Q: What are the target and the starting design, and how do they sit together?

The target, a PPC domain-containing protein from Actinomycetota: MYTRKYKVNRQKVHYVKFDKDTYLLESLTEYAINNKIKTAEISFIGAVQNLNVVYFNQETKEYEDHFFDGGFEVLSGLGNITLFENKPLVHIHISVSDKDGKAFGGHLVNGTKIWLIEAIIKQPTFIGKNYINRYFDEELCLNVWND

The starting antibody Fv: VH: EVQLVQSGPELKKPGASVKVSCKASGYEIDVYDMNWVRQAPGQGLEWMGWIQMDIRKLTYADDFKGRFVFSLDTSVSTAYLQISSLKAEDTAVYYCERLYDYPNWGQGTLVTVSS VL: DIQVTQSPSSLSASVGDRVTITCITSTDVNNRLNWYQQKPGKVPKLLISGGRFLEPGVPSRFSGSGSGTDFTLTISSLQPEDVATYYCLQLTLNSGTFGQGTKVEIK

Modelled complex:
Amino acid sequence: MYTRKYKVNRQKVHYVKFDKDTYLLESLTEYAINNKIKTAEISFIGAVQNLNVVYFNQETKEYEDHFFDGGFEVLSGLGNITLFENKPLVHIHISVSDKDGKAFGGHLVNGTKIWLIEAIIKQPTFIGKNYINRYFDEELCLNVWND
Amino acid sequence: EVQLVQSGPELKKPGASVKVSCKASGYEIDVYDMNWVRQAPGQGLEWMGWIQMDIRKLTYADDFKGRFVFSLDTSVSTAYLQISSLKAEDTAVYYCERLYDYPNWGQGTLVTVSS
Amino acid sequence: DIQVTQSPSSLSASVGDRVTITCITSTDVNNRLNWYQQKPGKVPKLLISGGRFLEPGVPSRFSGSGSGTDFTLTISSLQPEDVATYYCLQLTLNSGTFGQGTKVEIK
């Protein structure tokens, strides 16, 4: 188990509406870079015009694409911002529903086009200027929290 | 304003190497995915491969596995295409293309390979 | 790699004509298909993304349709400035393929 415990000095909370016809993960990532966000919690709801997610195959240790055309309700977008190679990495898992109410989702990747996204980003500052970093884990073949 | 500015034309002999640069401005180069595309004189477009920035993955089309290498230097906001063991059939214009929001093409880099 | 068959290879039409260009992919690409325009001596320009999304600044006479493996670019009323070569590109996680191109001329 990897664990870090920090005392929060202050917390900045961002309320962001992302525009129709822009791209979801790219917009979140640019927002994080432009606002110098190094550690945060993200949640959002809304609607998208398509969905690009991947699934990590634990046997092959490779990503598989799950790409869908069509409008979807975003039931939950949940994730975090932490550092990888000294830059913000936005890590999101998203769930959506289709016109029939069937739910599905995955690991959000680039190319998901927004209809409407309302996001809340909780950005703490910590006493001691501590940050959570990711490193490549050779056993898991994923970038995970580590020192 | 988003711009992709590529390095100038190259004249090379068979067997040499070349490194084409694609410098991004107006955005963070490692946010948006990037295609590399080739166009031989009088021919159509060929997809060489792409860099998927979000999952940190390089993908090459079958015909471009081996002698063609994509790389990225975020400290200078520049993507690179390196071609080794140049052949006459590598004579072409090489493009970088930024994907998704306001897709943008570099102006192209002519690489000429002749003896 | 996924195969893309683009047709016709060339066409000649009058100003005001409706023009259609098709791309057929060897497998379902989940509407991940782009349409590009390349005028002589110019860099390519994206017209349509996701099989159907018109890019900003592209005239409304251009439209994209289709799904699965069959995709169509339509020019509802051909204009002189539409003389170009048109390409489709399928782009999935592990594969990308341009069509061979369609040269459009005014007769």
């Amino acid at each position: 188990m990897y664990t870090r415990k920090y005392k929060v000095n202050r917390q900045k909370v961002h309320y962001v509406k992302f525009d129709k016809d822009t791209y979801l993960l790219e917009s979140l990532t640019e927002y994080a870079i432009n606002n110098k966000i190094k550690t945060a919690e993200i949640s959002f709801i809304g609607a998208v015009q398509n969905l690009n997610v991947v699934y990590f195959n634990q046997e092959t240790k490779e990503y598989e694409d799950h790409f869908f055309d069509g409008g979807f309700e975003v039931l939950s977008g949940l994730g975090n911002i932490t550092l990888f190679e000294n830059k913000p990495l936005v890590h999101i898992h998203i769930s959506v529903s289709d016109k029939d109410g069937k739910a599905f989702g995955g690991h959000l990747v680039n190319g998901t086009k927004i209809w409407l996204i309302e996001a809340i980003i909780k950005q703490p500052t910590f006493i001691g200027k501590n940050y959570i970093n990711r490193y490549f884990d050779e056993e898991l073949c994923l970038n995970v929290w580590n020192d | 304003e988003v711009q992709l500015v590529q390095s100038g034309p190259e004249l090379k002999k068979p067997g040499a190497s070349v490194k084409v640069s694609c410098k991004a401005s107006g955005y963070e180069i490692d946010v948006y995915d990037m295609n590399w595309v080739r166009q031989a004189p009088g021919q159509g477009l060929e997809w060489m491969g792409w860099i998927q920035m979000d999952i940190r993955k390089l993908t090459y089309a079958d015909d471009f596995k081996g002698r063609f290498v994509f790389s990225l230097d975020t400290s200078v906001s520049t993507a690179y295409l390196q071609i080794s063991s140049l052949k006459a059939e590598d004579t072409a214009v090489y493009y970088c293309e930024r994907l998704y929001d306001y897709p943008n093409w570099g102006q192209g880099t002519l690489v000429t390979v002749s003896s | 790699d996924i195969q893309v068959t683009q047709s016709p290879s060339s066409l000649s039409a009058s100003v005001g004509d409706r023009v259609t260009i098709t791309c057929i992919t060897s497998t379902d690409v989940n509407n991940r298909l782009n349409w590009y325009q390349q005028k002589p001596g110019k860099v390519p320009k994206l017209l349509i993304s996701g099989g159907r999304f018109l890019e900003p600044g592209v005239p409304s006479r251009f439209s994209g349709s289709g799904s699965g493996t069959d995709f169509t670019l339509t020019i509802s009323s051909l204009q002189p400035e539409d003389v170009a070569t048109y390409y489709c590109l399928q782009l999935t996680l592990n594969s990308g393929t341009f069509g061979q191109g369609t040269k459009v001329e005014i007769k």

A: Every structure and binding outcome here is computed, not measured. Numbering runs sequentially along each chain; binder residues carry VH or VL, and unprefixed residues are the target's.

VH V31 and VH Y32 lie against the helix bearing E26 and E30, while VH E28 and VH D30 form salt bridges with K87. VH D33 and VH D54 hydrogen-bond to N110, and VH Y100 and VH D101 rest on Y23. The VL loops cover Q49, D65, F67 and D69.

Q: The first step pairs VH D33T with VL N30W. What happens?

A: The pair is predicted to be tolerated, and the baseline stays. Threonine keeps the hydrogen bond to N110 with less packing, and tryptophan lies against F67 as asparagine does. The larger ring finds no new partner.

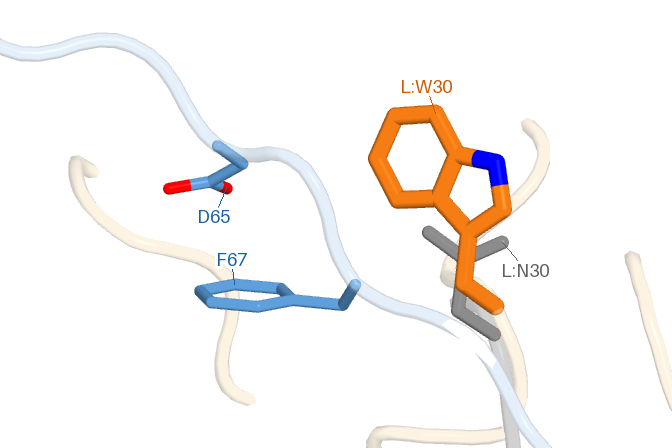
VL N30W near target D65 and F67, with the old side chain in gray, the new one in orange and target residues in blue. Here and below, any dashes link polar atoms that lie close in one sampled model; the text follows the consensus of the predictions, so the two can differ.

Q: What about VH Y102Q?

A: Computed binding goes up, making this the new baseline. Neither residue has a steady target contact, so the contacts do not explain the gain. An indirect effect on the shape of CDR-H3 is possible.

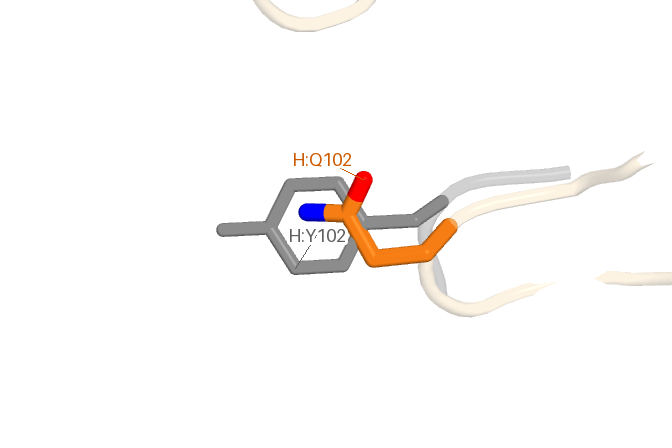
VH Y102Q, with no target residue close enough to be drawn.

Q: How do VH Q52D and VL R52S fare together?

A: They are predicted to be severely damaging and are dropped. In the baseline, VH Q52 has no lasting target contact, while VL R52 bonds to the Q49 backbone and pairs its charge with D69. The variant cannot be placed on the target with confidence. Losing the arginine is a plausible cause, but the added aspartate may contribute.

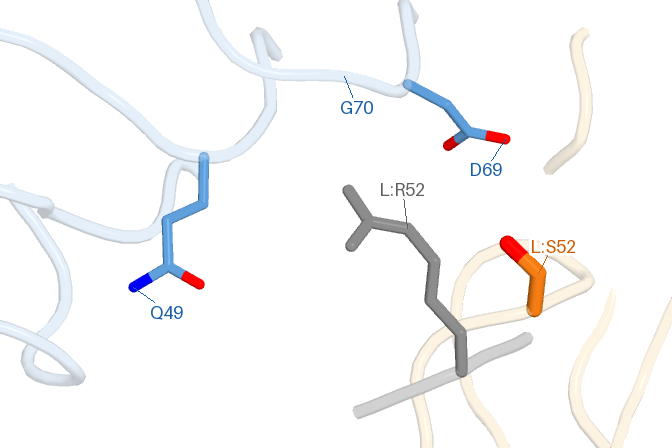
VL R52S with target Q49, D69 and G70.

Q: And VH Y32K with VL N94L?

A: Computed binding goes down, so the baseline holds. The tyrosine in CDR-H1 packs against E26 and E30 and hydrogen-bonds to E30; lysine, despite its complementary charge, only grazes E26. VH V31 also loses its backbone bond to N110, though VH K57 gains a salt bridge with E62. VL position 94 gives up only a faint touch on Y63, so the lost ring seems the likelier cause.

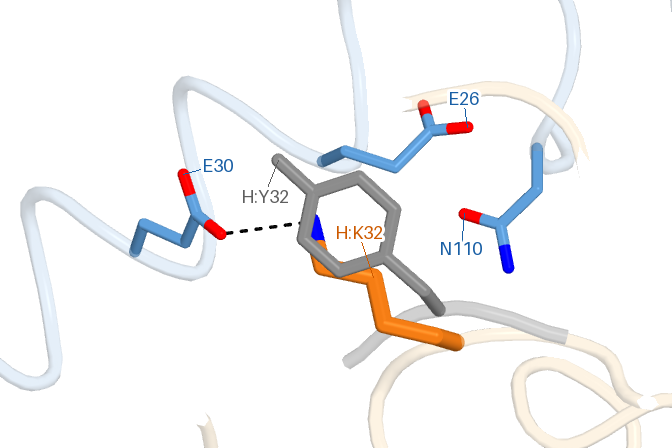
VH Y32K with target E26, E30 and N110.

Q: What comes of VH D33N plus VH Y100G?

A: This step is predicted to be advantageous, and both edits join the baseline. Asparagine keeps the hydrogen bond to N110 without aspartate's charge. Glycine gives up the tyrosine's packing on Y23, N110 and G111, merely brushing Y23. Less negative charge near an acidic helix or a freer CDR-H3 might help, but the effects cannot be separated.

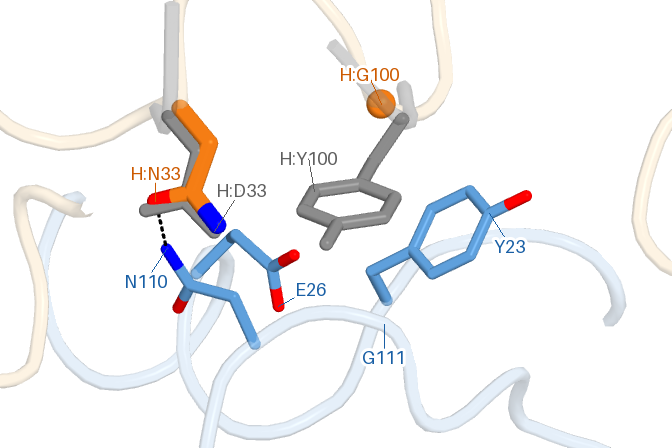
VH Y100G and VH D33N with target Y23, E26, N110 and G111.

Q: Where does VH E28Y with VL R52S lead?

A: Computed binding goes down, and neither edit is kept. Tyrosine retains the contact with I33 and adds a hydrogen bond to N34, but gives up the salt bridge with K87. Serine loses the arginine's hold on Q49 and D69, and VL F53 slips off K113. Serine is probably too short to reach those partners, though either edit could be costly.

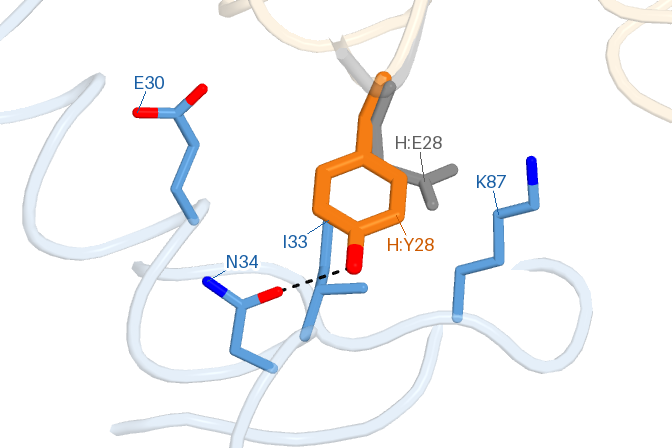
VH E28Y with target E30, I33, N34 and K87.

Q: What do VH D30F and VH D101N do?

A: Computed binding goes up, and the baseline takes both. Phenylalanine trades the salt bridge with K87 for packing against I33, K87 and P88, a patch offering plenty of nonpolar surface. In CDR-H3, aspartate simply rests on Y23, whereas asparagine also reaches T22 and hydrogen-bonds to the Y23 backbone and S27. Its amide can donate hydrogen bonds, which a carboxylate cannot. VL S49 gains a bond to Y23 too. Either edit, or both, may supply the gain.

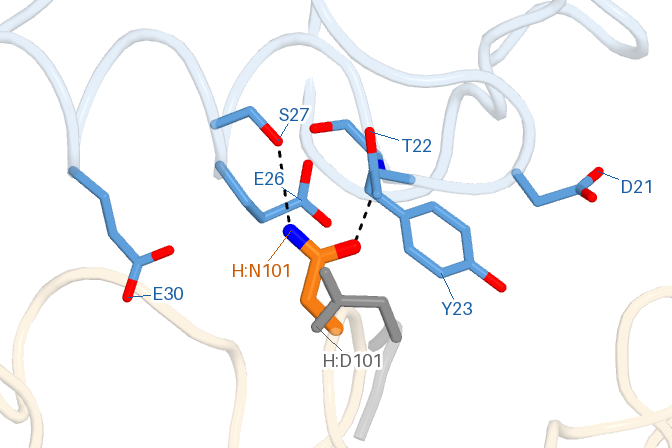
VH D101N with target D21, T22, Y23, E26, S27 and E30.

Q: How about VH D54H with VH G100Y?

A: The combination is predicted to be damaging and is set aside. Histidine exchanges aspartate's bond to the N110 backbone for one to H107, and packs against L25, L89 and V109. The restored tyrosine covers Y23, E26, N110 and G111. Yet VH N33 loses its bond to N110, and VL S49 its bond to Y23. The added bulk seems to disturb polar contacts worth more than the new packing.

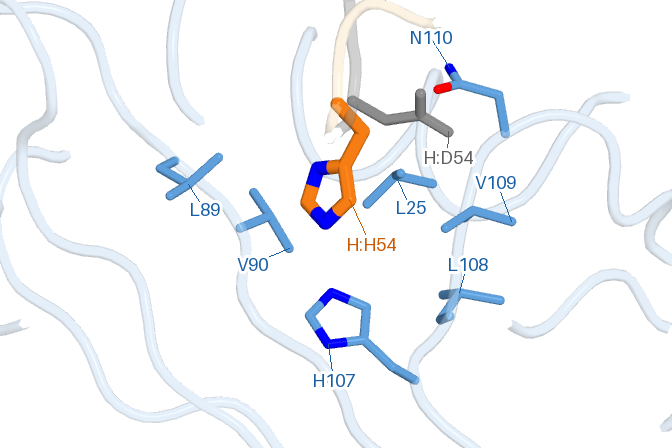
VH D54H with target L25, L89, V90, H107, L108, V109 and N110.

Q: What follows from VH G100M and VL R52S?

A: Computed binding goes down sharply, leaving the baseline in place. Methionine packs against Y23, which glycine only skims, but neighbouring VH N101 loses its bonds to Y23 and S27. Serine again lacks the arginine's contacts with Q49 and D69. Disruption at two separate sites may explain the size of the fall.

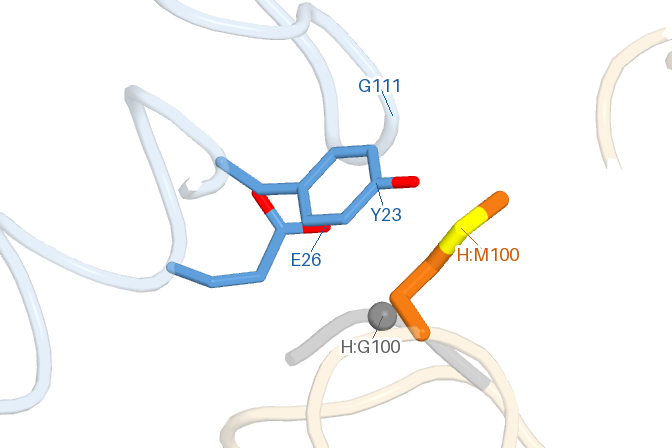
VH G100M with target Y23, E26 and G111.

Q: What is the effect of VL S49W?

A: This framework edit is predicted to be highly damaging and is not retained. Tryptophan keeps serine's hydrogen bond to Y23 and adds packing on Y23, N50, F67 and K113, while VL R32 gains a salt bridge with D65. However, VH N101 loses its contact with T22 and its bonds to Y23 and S27. The large ring apparently displaces that arrangement, and the extra contacts do not compensate.

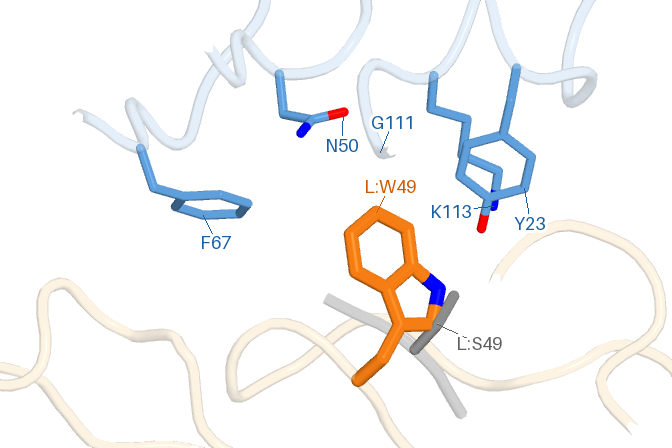
VL S49W with target Y23, N50, F67, G111 and K113.

Q: And VH N33Q together with VH D54N?

A: Computed binding goes down; the baseline is unchanged. The longer glutamine still touches N110 but no longer hydrogen-bonds to it. At VH position 54, asparagine leaves V109 and the N110 backbone for L25 and H107. Both edits surrender a bond to N110, suggesting that this loop needs precisely placed partners.

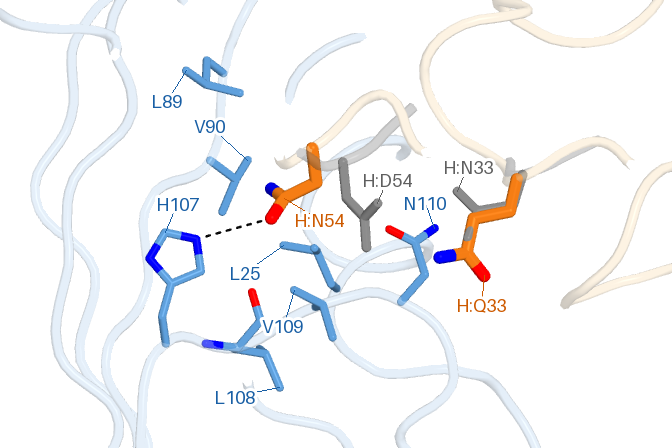
VH D54N and VH N33Q with target L25, L89, V90, H107, L108, V109 and N110.

Q: How does the design take VH R56L and VL L93K?

A: Computed binding holds about level, so neither is adopted. VH R56 rests against F84, a contact its replacement lacks. In CDR-L3, lysine stays on D65 and bonds to its backbone, but drops the packing on V54, E64 and F67. VL S49 loses its bond to Y23, while VH D54 gains one to N110, so losses and gains may offset each other.

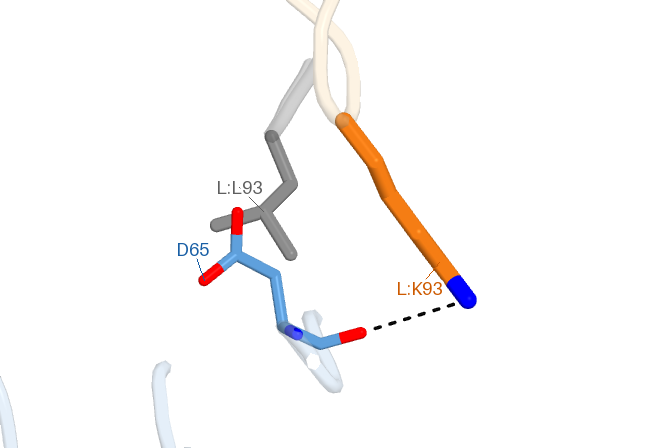
VL L93K with target D65, the old binder laid onto the new pose.

Q: What about VL F53W?

A: It is predicted to be tolerated, without displacing the baseline. Tryptophan keeps phenylalanine's packing on Q49 and K113, reaches N50 and hydrogen-bonds to Q49. Meanwhile VL L93 loses V54, E64 and its backbone bond to D65, perhaps cancelling the benefit.

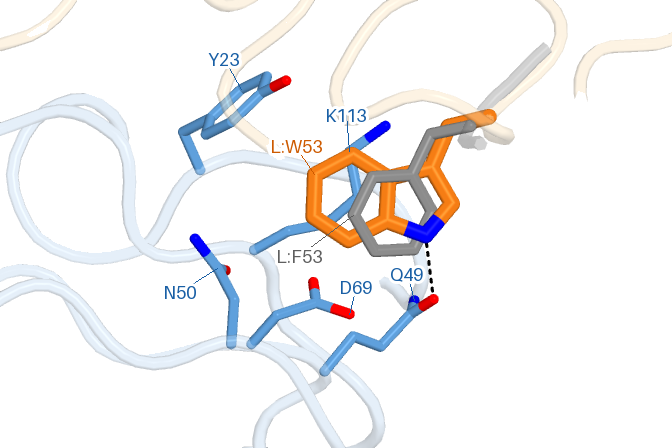
VL F53W with target Y23, Q49, N50, D69 and K113.

Q: What happens with VH N33D and VH N101S?

A: They are predicted to be damaging, and both asparagines stay. Aspartate preserves the contacts with N110, but serine only brushes T22 and Y23, without the bonds to Y23 and S27. VL S49 lets go of Y23 as well. The contacts point to the shorter serine, although the restored negative charge may also matter.

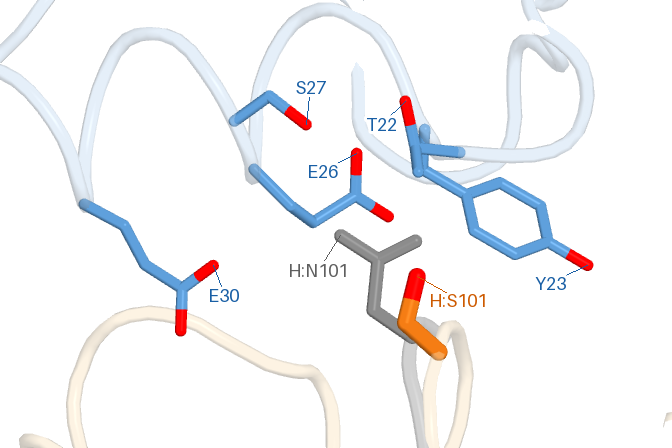
VH N101S with target T22, Y23, E26, S27 and E30.

Q: How does VH F30I compare?

A: Computed binding barely moves, and phenylalanine remains. Isoleucine packs against I33 and K87 but misses P88, while VH E28 regains a salt bridge with K87. This patch appears to accept a branched hydrophobic side chain as readily as a ring.

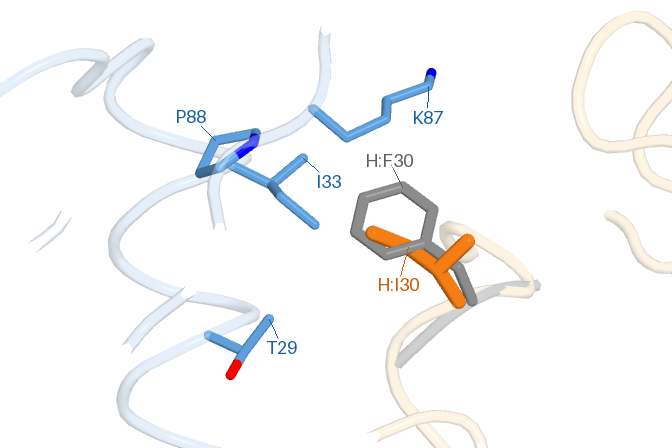
VH F30I with target T29, I33, K87 and P88.

Q: And VH I55L with VL L93Y?

A: Both together are predicted to be tolerated, with no change of baseline. In CDR-H2, leucine keeps isoleucine's contact with Y63 and adds V109. In CDR-L3, tyrosine retains V54, D65 and F67 and reaches Y63, but loses E64 and the backbone bond to D65. These look like roughly even exchanges.

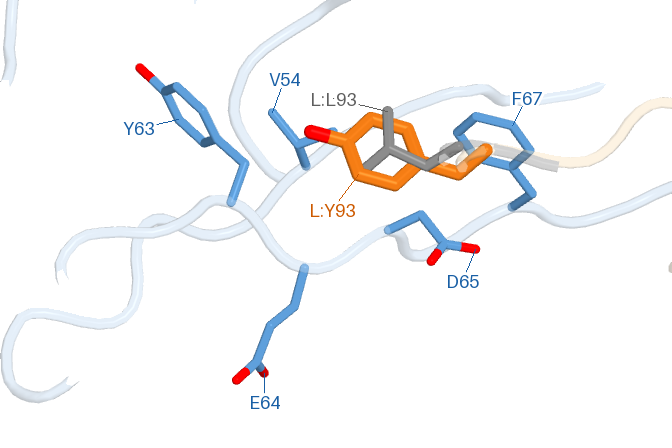
VL L93Y with target V54, Y63, E64, D65 and F67.

Q: Which design comes out best overall?

A: The one carrying VH D30F, VH D33N, VH Y100G, VH D101N and VH Y102Q, with VL unchanged. Its predicted binding is far better than the starting design's, and its interface is modelled with confidence.

Its sequences are: VH: EVQLVQSGPELKKPGASVKVSCKASGYEIFVYNMNWVRQAPGQGLEWMGWIQMDIRKLTYADDFKGRFVFSLDTSVSTAYLQISSLKAEDTAVYYCERLGNQPNWGQGTLVTVSS VL: DIQVTQSPSSLSASVGDRVTITCITSTDVNNRLNWYQQKPGKVPKLLISGGRFLEPGVPSRFSGSGSGTDFTLTISSLQPEDVATYYCLQLTLNSGTFGQGTKVEIK

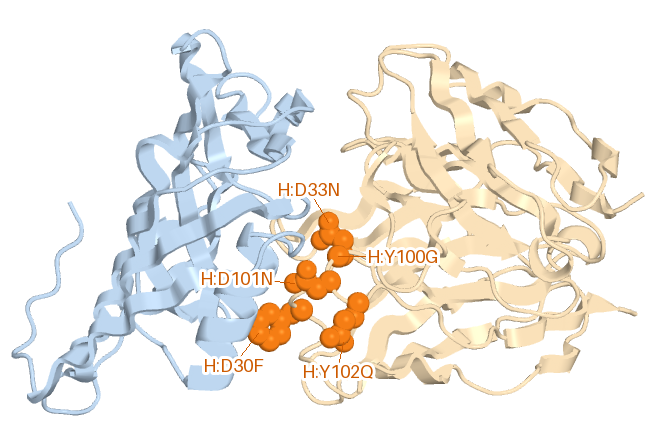
The whole final complex, with the target in pale blue, the binder in pale orange and side chains that differ from the start as orange spheres.

Q: What does this target want from a binder?

A: The predictions favor well-placed hydrogen bonds over sheer contact area. Around Y23 and S27, they favor asparagine at VH 101, with small residues at VH 100 and VL 49. At N110, they favor short polar partners, VH N33 and VH D54. The acidic helix suits the ring and hydroxyl of VH Y32, the patch at I33 and K87 suits a hydrophobic residue at VH 30, and Q49 and D69 suit the long, positive VL R52. Most of these preferences are inferred from paired edits. VH Q102 helps on its own, without steady target contact.

VL 30, VL 53, VL 93, VH 55 and VH 56 appear more permissive. The predictions argue against bulk that unseats VH N101, edits that sacrifice bonds to N110, and removal of the arginine facing D69.